# Reading a nanobody interface on the helical face of FAM136A

## The helical face

The target is the protein FAM136A from Onchocercidae, and the sequence used here may be one domain of it. The binder, a nanobody (VHH), covers a mostly helical face where a greasy strip is bordered by charged side chains.

Target sequence: MNLPEKRMKEAVDALIDDIDQSYLRGIHKKMFVCSSNCYDRSMNRDIVETCVEDCNKSVKSATGILQKELDNLQAQLNRCGMTCFDKATQKFGPDPAKYTEIQIKEFDEQLLNCACSCVDDHIRLLPNIRKRLIDSYQRFLK

Starting nanobody: QVQLVESGGGLVQPGRSLRLSCAASGYAGFIFKAAWYRQAPGKQRELVASIDVRGGTRYADSVKGRFTISRDNGKNTVYLQMNSLKPEDTAVYYCNVNGSDYWGQGTQVTVSS

This is the structural model for those sequences.
Amino acid sequence: MNLPEKRMKEAVDALIDDIDQSYLRGIHKKMFVCSSNCYDRSMNRDIVETCVEDCNKSVKSATGILQKELDNLQAQLNRCGMTCFDKATQKFGPDPAKYTEIQIKEFDEQLLNCACSCVDDHIRLLPNIRKRLIDSYQRFLK
Amino acid sequence: QVQLVESGGGLVQPGRSLRLSCAASGYAGFIFKAAWYRQAPGKQRELVASIDVRGGTRYADSVKGRFTISRDNGKNTVYLQMNSLKPEDTAVYYCNVNGSDYWGQGTQVTVSS
């Protein structure tokens, strides 16, 4: 009912929206202006293509840094969830297929509570992630 | 919002196969367990198959040996491979994750001559 995944997604989406509005749109705008200046009809096609590719480097780097932070966060969350499952199977037994109806209910409740704790812990990391992203992006603008 | 989208249903002849997919749209969460349920007209929704985060599976007796549930490592996508389909498999199939009360529109599977 209360899906901790929804809370996590909403928090991450808010981070992405903030970074997009504050930094990525500006970096994209500069890339498009840079690329448009590459298209001089008197230039060799290979030179135009290289020019455009060079213009794209900052956007590729900026989006790559964001994606790496998100991938790392997802991996940390997955390990936390796996630990939740392992702790529950230590308590109730190693084969959930053999659980009684009462055990299934208690097992699922323990997993939900643990998942909420995982989400809360990882939401607390978002300000640190934001700070790292901003520090990286400011180097691109200076 | 996280939304679960079921796909892959259709009209098929008995003995044929279908593969259903259930994917989360947007940023993926963590799935401790996922399940496929089905509901035929006038009947209660029933569990077809489930899979937990460590790969443990459970199947309804009526589909055991014919259906295989799986999940994509590193992605929040769950599959149901349905082989040797029978007319009694006709139903709307629903994906469910983590035992939530949320149910999408499902995907229709019709097995008919």
């Amino acid at each position: 009912m209360n899906l901790p995944e929804k809370r996590m997604k909403e928090a991450v989406d808010a981070l992405i929206d903030d970074i997009d509005q504050s930094y990525l749109r500006g970096i994209h705008k500069k890339m498009f202006v840079c690329s448009s200046n590459c298209y001089d009809r008197s230039m060799n096609r290979d030179i135009v293509e290289t020019c455009v590719e060079d213009c794209n480097k900052s956007v590729k780097s900026a989006t790559g840094i964001l994606q790496k932070e998100l991938d790392n966060l997802q991996a940390q969350l997955n390990r936390c969830g796996m630990t939740c499952f392992d702790k529950a199977t230590q308590k109730f037994g190693p084969d959930p297929a053999k659980y009684t109806e009462i055990q299934i209910k208690e097992f699922d409740e323990q997993l939900l509570n643990c998942a909420c704790s995982c989400v809360d812990d990882h939401i607390r990391l978002l300000p640190n992630i934001r700070k790292r992203l901003i520090d990286s992006y400011q180097r691109f603008l200076k | 919002q996280v939304q679960l989208v079921e796909s892959g249903g259709g009209l098929v002849q008995p003995g044929r196969s279908l593969r259903l997919s259930c994917a989360a749209s947007g940023y993926a969460g963590f799935i401790f367990k996922a399940a496929w349920y089905r509901q035929a007209p006038g009947k209660q929704r029933e569990l077809v198959a489930s899979i937990d985060v460590r790969g443990g599976t459970r199947y309804a007796d009526s589909v055991k040996g014919r259906f295989t549930i799986s999940r994509d490592n590193g992605k929040n996508t769950v599959y149901l491979q349905m082989n040797s389909l029978k007319p009694e498999d006709t139903a709307v199939y629903y994906c469910n994750v983590n035992g939530s009360d949320y149910w999408g529109q499902g995907t229709q599977v019709t097995v008919s001559s």

Residues are numbered sequentially along each chain as shown, not by an antibody scheme. On the target, L77, G81, F85, L111, A115 and C118 form the hydrophobic middle of the covered surface. M8, V12 and L70 extend it to one side. Acidic residues, including E5, D71, D86, D95 and D108, sit around it, along with the basic K9. A binder therefore meets two kinds of chemistry: oily surface to cover and charges to pair.

Structures and binding effects alike are computed estimates, and no experiment has tested them. The starting nanobody had no reliably modelled placement on this face, so it offered no trustworthy contacts to read.

## The CDR2 and CDR1 loops

The first mutant, D52E, changed a CDR2 residue of the binder, and the modelled interface deteriorated. The baseline remained the starting design. Aspartate and glutamate are both acidic, with glutamate one carbon longer. Neither version was placed dependably against the target, so the contacts cannot explain the decline.

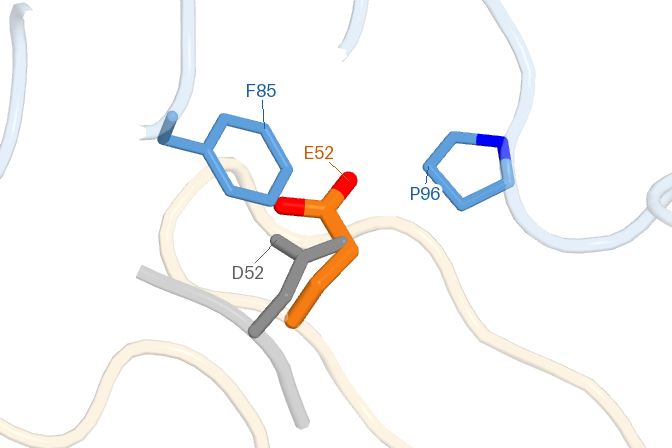
Close-up of D52E, with the old side chain in gray, the new one in orange and target residues F85 and P96 in blue. The close-ups each come from a single predicted structure, whose polar contacts are dashed; the text follows the consensus of the predictions, so the two can differ.

Mutant Y27L edited the start of CDR1, and the modelled interface was essentially unchanged. The baseline stayed as it was. The edit exchanged an aromatic side chain with a hydroxyl for a smaller aliphatic one. With no dependable pose before or after, there was no contact evidence to say what either residue did.

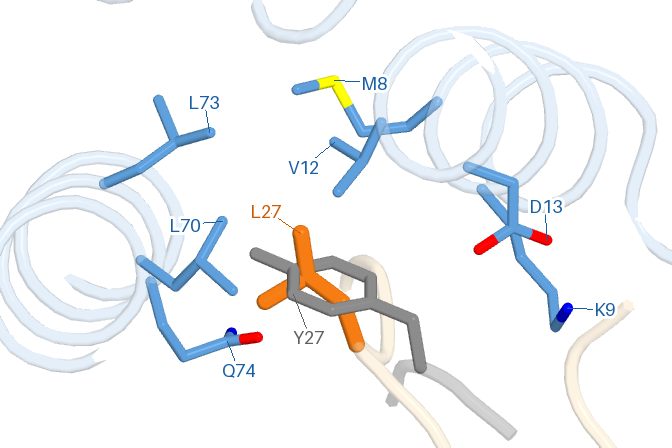
Close-up of Y27L, with target residues including M8, K9, V12, L70 and Q74.

## The CDR3 loop and the tip of CDR1

Mutant G99R edited CDR3, and the modelled interface improved, making this the new baseline. Glycine has no side chain to offer. In the new model, the binder's R99 lay against the target's I104 and formed a salt bridge with D108. The likely benefit is charge pairing, a positive arginine meeting a negative aspartate.

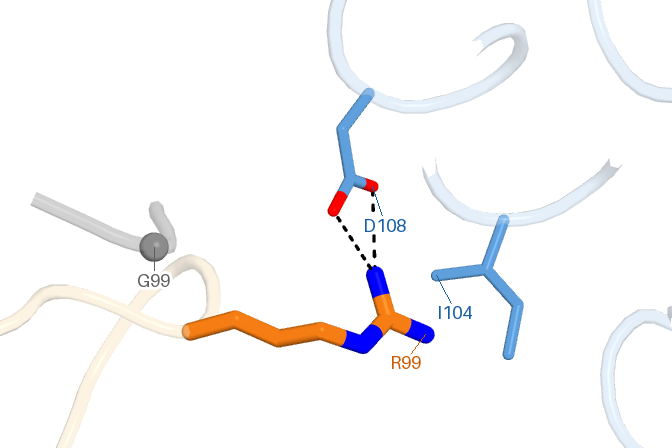
Close-up of G99R beside target residues I104 and D108.

Mutant A28Y edited the tip of CDR1 and was strongly favored by the calculation; it became the baseline. The binder's A28 had made only slight contact with the target's M8, Q74 and L77. Y28 instead lay firmly against M8, K9 and V12. Its larger aromatic side chain probably covered more of this partly hydrophobic patch than alanine's single methyl could.

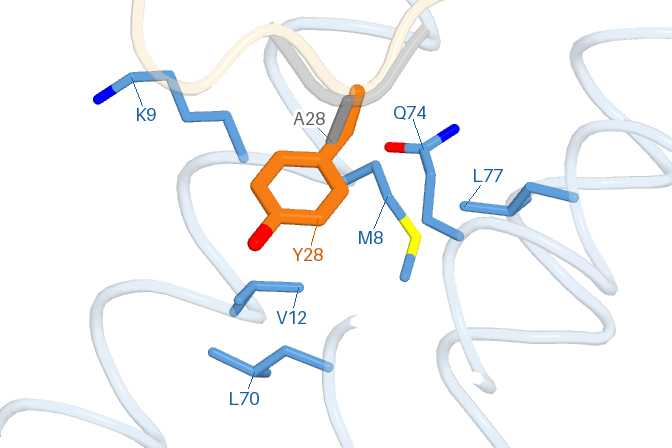
Close-up of A28Y, with target residues M8, K9, V12, L70, Q74 and L77.

## The hydrophobic side of CDR1 and its neighbors

The double mutant F30Y/F32V edited two CDR1 residues, and the modelled interface deteriorated sharply. The baseline was kept. There, the binder's F30 nestled among the target's L77, G81, A115, C118 and V119, while F32 met G81, C84, F85, L111 and A115. Neither replacement had a dependable placement. The pair added a hydroxyl at 30 and removed bulk at 32, either of which could weaken hydrophobic packing, but this mutant cannot divide the blame.

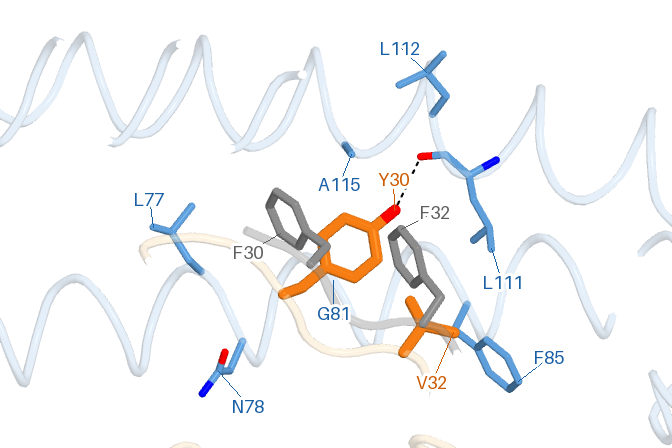
Close-up of F30Y/F32V, with target residues including L77, G81, F85, L111 and A115.

Mutant D52S returned to CDR2 and left the modelled interface about level with the baseline, which was retained. D52 had rested against the target's F85, and S52 did the same. Elsewhere, the binder's Y28 lost its contact with K9, at no evident cost. Serine is smaller and uncharged, so the negative charge at 52 was probably not essential in this setting.

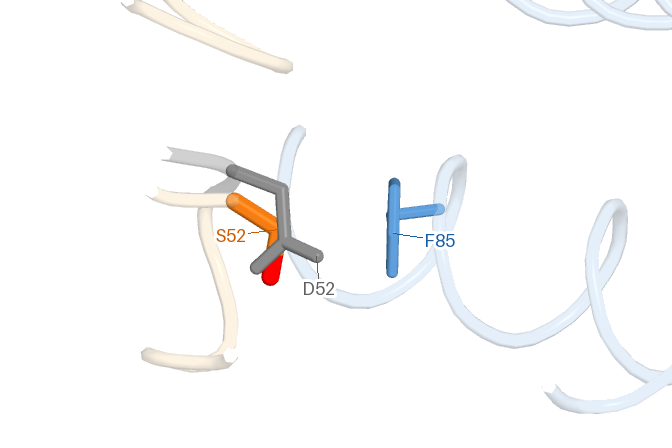
Close-up of D52S beside target residue F85.

Mutant R99P edited CDR3, and the modelled interface deteriorated, so R99 stayed in the baseline. P99 touched the target's D108 and L112, but the contact with I104 and the salt bridge to D108 were gone. The binder's S100 gained a hydrogen bond to E5, while V2 lost contact with E5 and Y28 with K9. The simplest inference is that uncharged proline could not replace arginine's charge pairing.

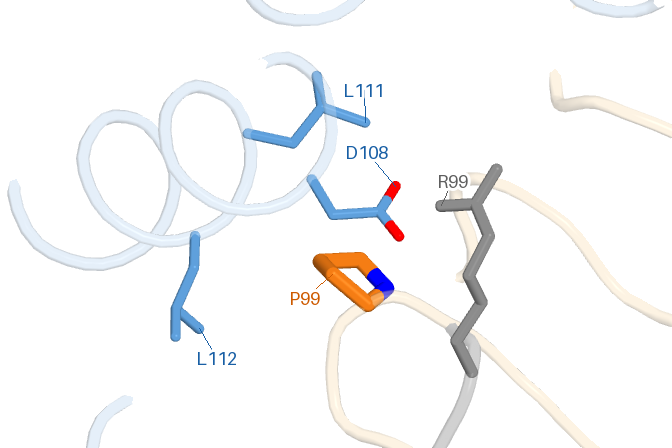
Close-up of R99P, with the old binder laid onto the new pose and target residues D108, L111 and L112 drawn.

The double mutant Y28H/D52K edited CDR1 and CDR2 together and was strongly disfavored by the calculation. The baseline did not change. It had Y28 against the target's M8, K9 and V12, and D52 against F85; neither new side chain was placed with any certainty. Histidine is smaller than tyrosine, and lysine reverses aspartate's charge. Because the edits came together, the contacts do not show which one did the damage.

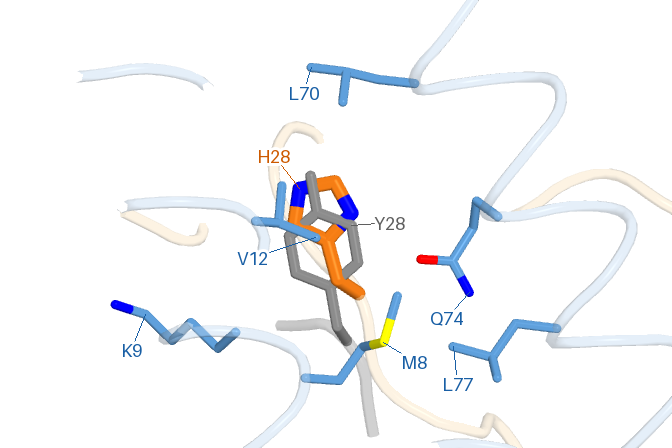
Close-up of the Y28H edit, with target residues M8, K9, V12, L70, Q74 and L77.

Mutant Y27F edited the start of CDR1, with no real change in the modelled interface, and the baseline kept its tyrosine. Y27 had only grazed the target's E5 and Q74, whereas F27 sat more closely against E5. Meanwhile, the binder's Y28 gained contact with Q74 and lost it with K9. The edit removed only a hydroxyl, which was probably doing little here.

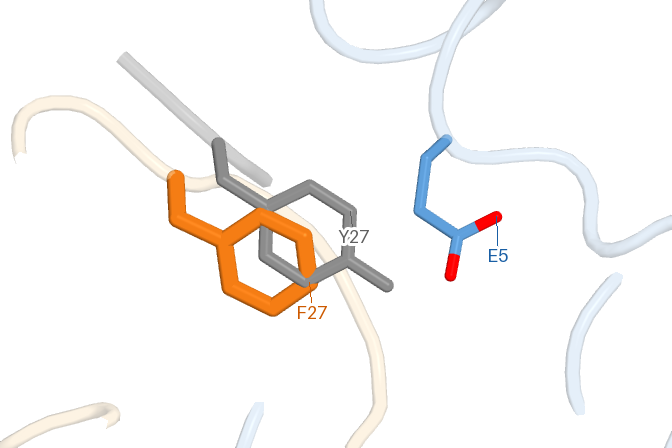
Close-up of Y27F beside target residue E5.

## Where CDR1 meets CDR2

The double mutant F30I/V53I edited one residue in each loop, and the modelled interface improved greatly. It became the baseline. The binder's I30 kept F30's contacts with the target's L77, G81, A115 and C118, losing only V119. V53 had touched F85 alone; I53 reached G81 and M82 as well.

Nearby, Y28 gave up M8 and K9 but gained L70, the backbone of G29 formed a hydrogen bond to Q74, and N76 formed another to Q74. Two aliphatic side chains probably suited this greasy surface well, though the separate contributions of the edits remain unknown.

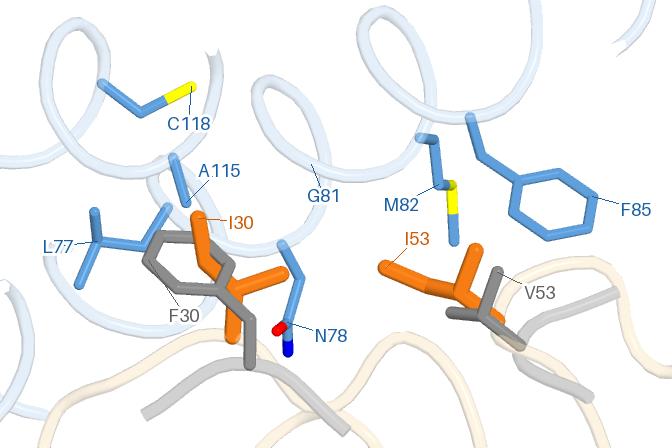
Close-up of F30I/V53I, with target residues L77, N78, G81, M82, F85, A115 and C118.

The double mutant I30V/I53Y edited the same two positions, and the modelled interface deteriorated sharply. Both isoleucines stayed in the baseline. Their contacts, I30 with the target's L77, G81, A115 and C118, and I53 with G81, M82 and F85, could no longer be read with confidence. Valine is slightly smaller than isoleucine, and tyrosine is larger and carries a hydroxyl. Either change might have disturbed the fit, and the result does not separate them.

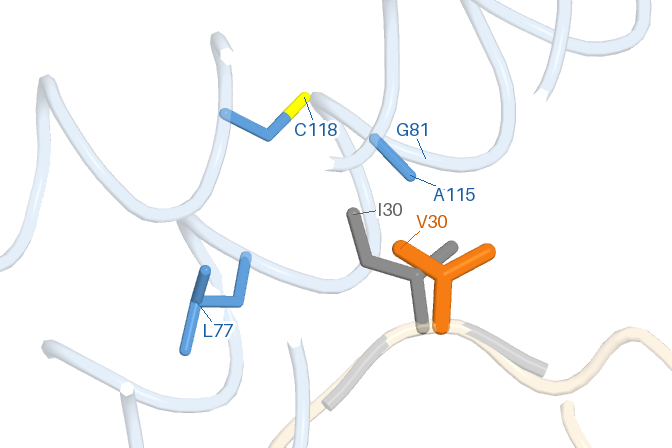
Close-up of the I30V edit, with target residues L77, G81, A115 and C118.

The double mutant I30T/I53Q was likewise an edit of both positions, and it was heavily disfavored by the calculation. The baseline was again unchanged. The dependable placement of both side chains against the target's hydrophobic strip was lost. Threonine and glutamine are polar, a probable handicap beside residues such as L77, M82 and F85, although the share owed to each edit is unknown.

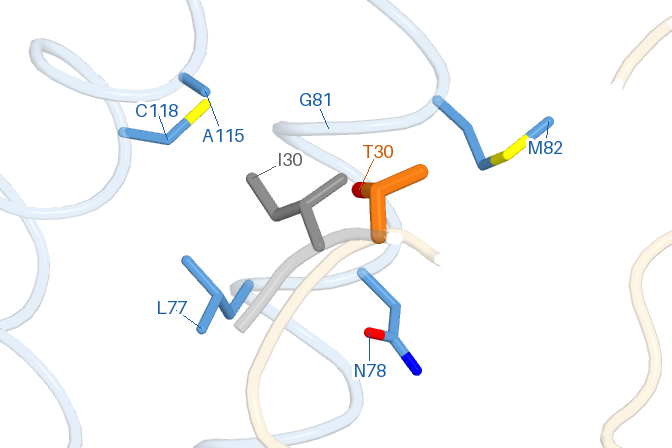
Close-up of the I30T edit, with target residues L77, N78, G81, M82, A115 and C118.

Mutant D52E brought back an earlier CDR2 edit on the newer baseline, and this time the modelled interface held steady. The baseline kept D52. Where D52 had rested against the target's F85, E52 touched both F85 and P96. The extra contact brought no clear predicted gain. Glutamate preserves the acidic charge and adds a little length, a modest change that this position apparently absorbed.

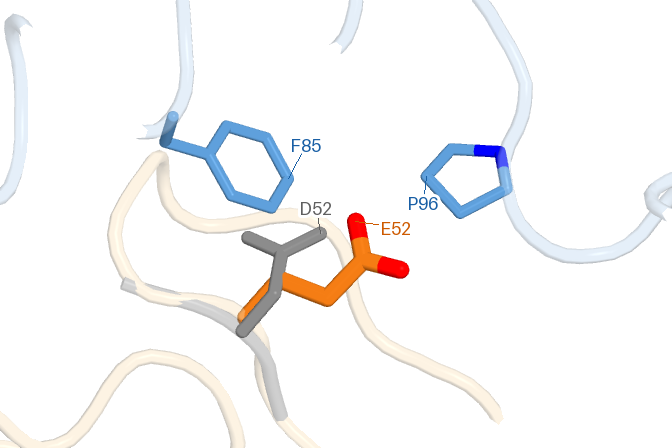
Close-up of D52E on the later baseline, with target residues F85 and P96.

Mutant I30Y edited CDR1 alone, and the modelled interface deteriorated sharply, leaving I30 in the baseline. The contacts at the site itself looked respectable: Y30 still met the target's L77, G81, A115 and C118, and its side chain added a hydrogen bond to the backbone of L77. Elsewhere, Y28 regained M8 but lost L70, and the hydrogen bonds from G29's backbone and from N76 to Q74 disappeared. A polar hydroxyl in a mainly hydrophobic setting is a plausible cause, but the local contacts alone would not have foretold so large a drop.

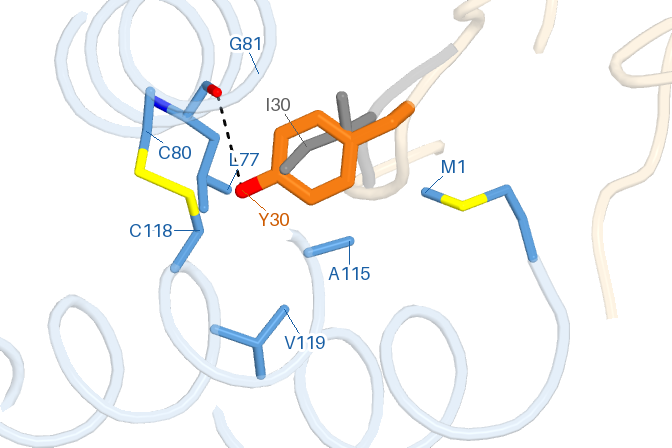
Close-up of I30Y, with target residues including L77, G81, A115, C118 and V119.

The double mutant Y28M/I30Y edited two CDR1 positions and was strongly disfavored by the calculation. The baseline stood. Its Y28 had covered the target's V12 and L70, and its I30 had met L77, G81, A115 and C118; neither replacement was placed dependably. Since I30Y alone had already caused a large predicted loss, this result says little about methionine at 28.

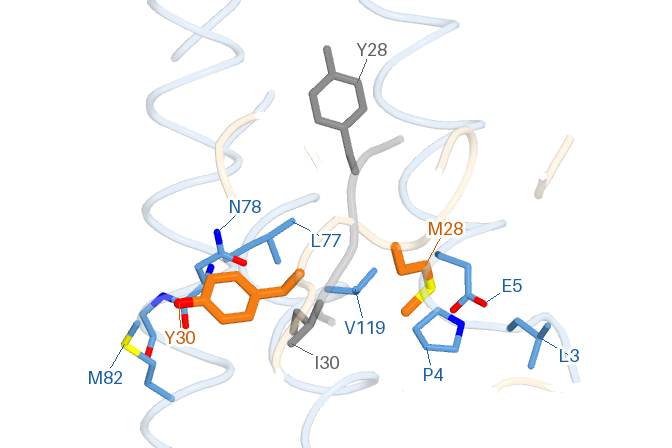
Close-up of Y28M/I30Y, with the variant laid onto the earlier design's pose and target residues including L3, E5, L77, M82 and V119 drawn.

The best design overall was therefore the F30I/V53I mutant, which also carried G99R and A28Y. Its modelled interface was far better than that of the starting nanobody, and its placement was confident.

Final nanobody: QVQLVESGGGLVQPGRSLRLSCAASGYYGIIFKAAWYRQAPGKQRELVASIDIRGGTRYADSVKGRFTISRDNGKNTVYLQMNSLKPEDTAVYYCNVNRSDYWGQGTQVTVSS

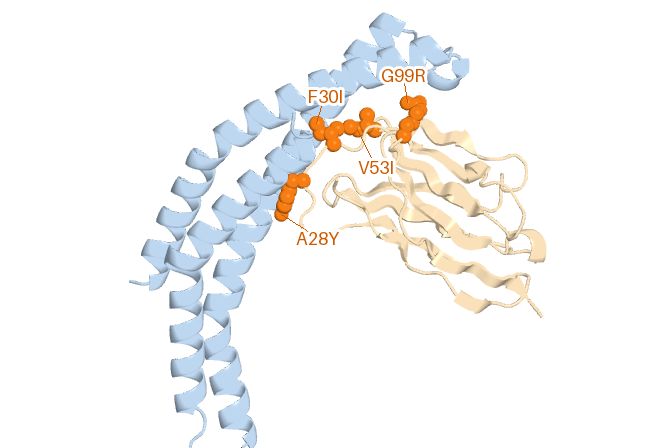
The whole final complex, with the target in pale blue, the binder in pale orange and the side chains that differ from the start as orange spheres.

## What this target wants from a binder

The predictions favor a hydrophobic center built from CDR1 and CDR2. At binder position 30, isoleucine served best, facing the target's L77, G81, A115 and C118. Tyrosine is the change to avoid there, the only one at 30 tested alone on the final baseline. Threonine and valine also appeared in failed mutants, but always with a second edit. Isoleucine at 53 suits G81, M82 and F85, though its own contribution was never isolated. F32 fills the neighboring space around F85 and L111, and its replacement by valine was tried only alongside F30Y.

At 28, the predictions favor a broad aromatic side chain over alanine, lying in the final model against V12 and L70. Histidine and methionine remain unresolved because each was tested in a pair. At 99, they favor a positive charge to meet D108, with both glycine and proline faring worse than arginine.

Positions 27 and 52 look more forgiving. Phenylalanine matched tyrosine at 27, while serine and glutamate each matched aspartate at 52 once the pose was dependable. Lysine at 52 is unproven.

The final model also pairs the binder's R54 with D86, R58 with D95 and K75 with D71. These basic residues complement the target's acidic rim and seem sensible to keep, but none was edited, so their importance is an expectation, not a tested result.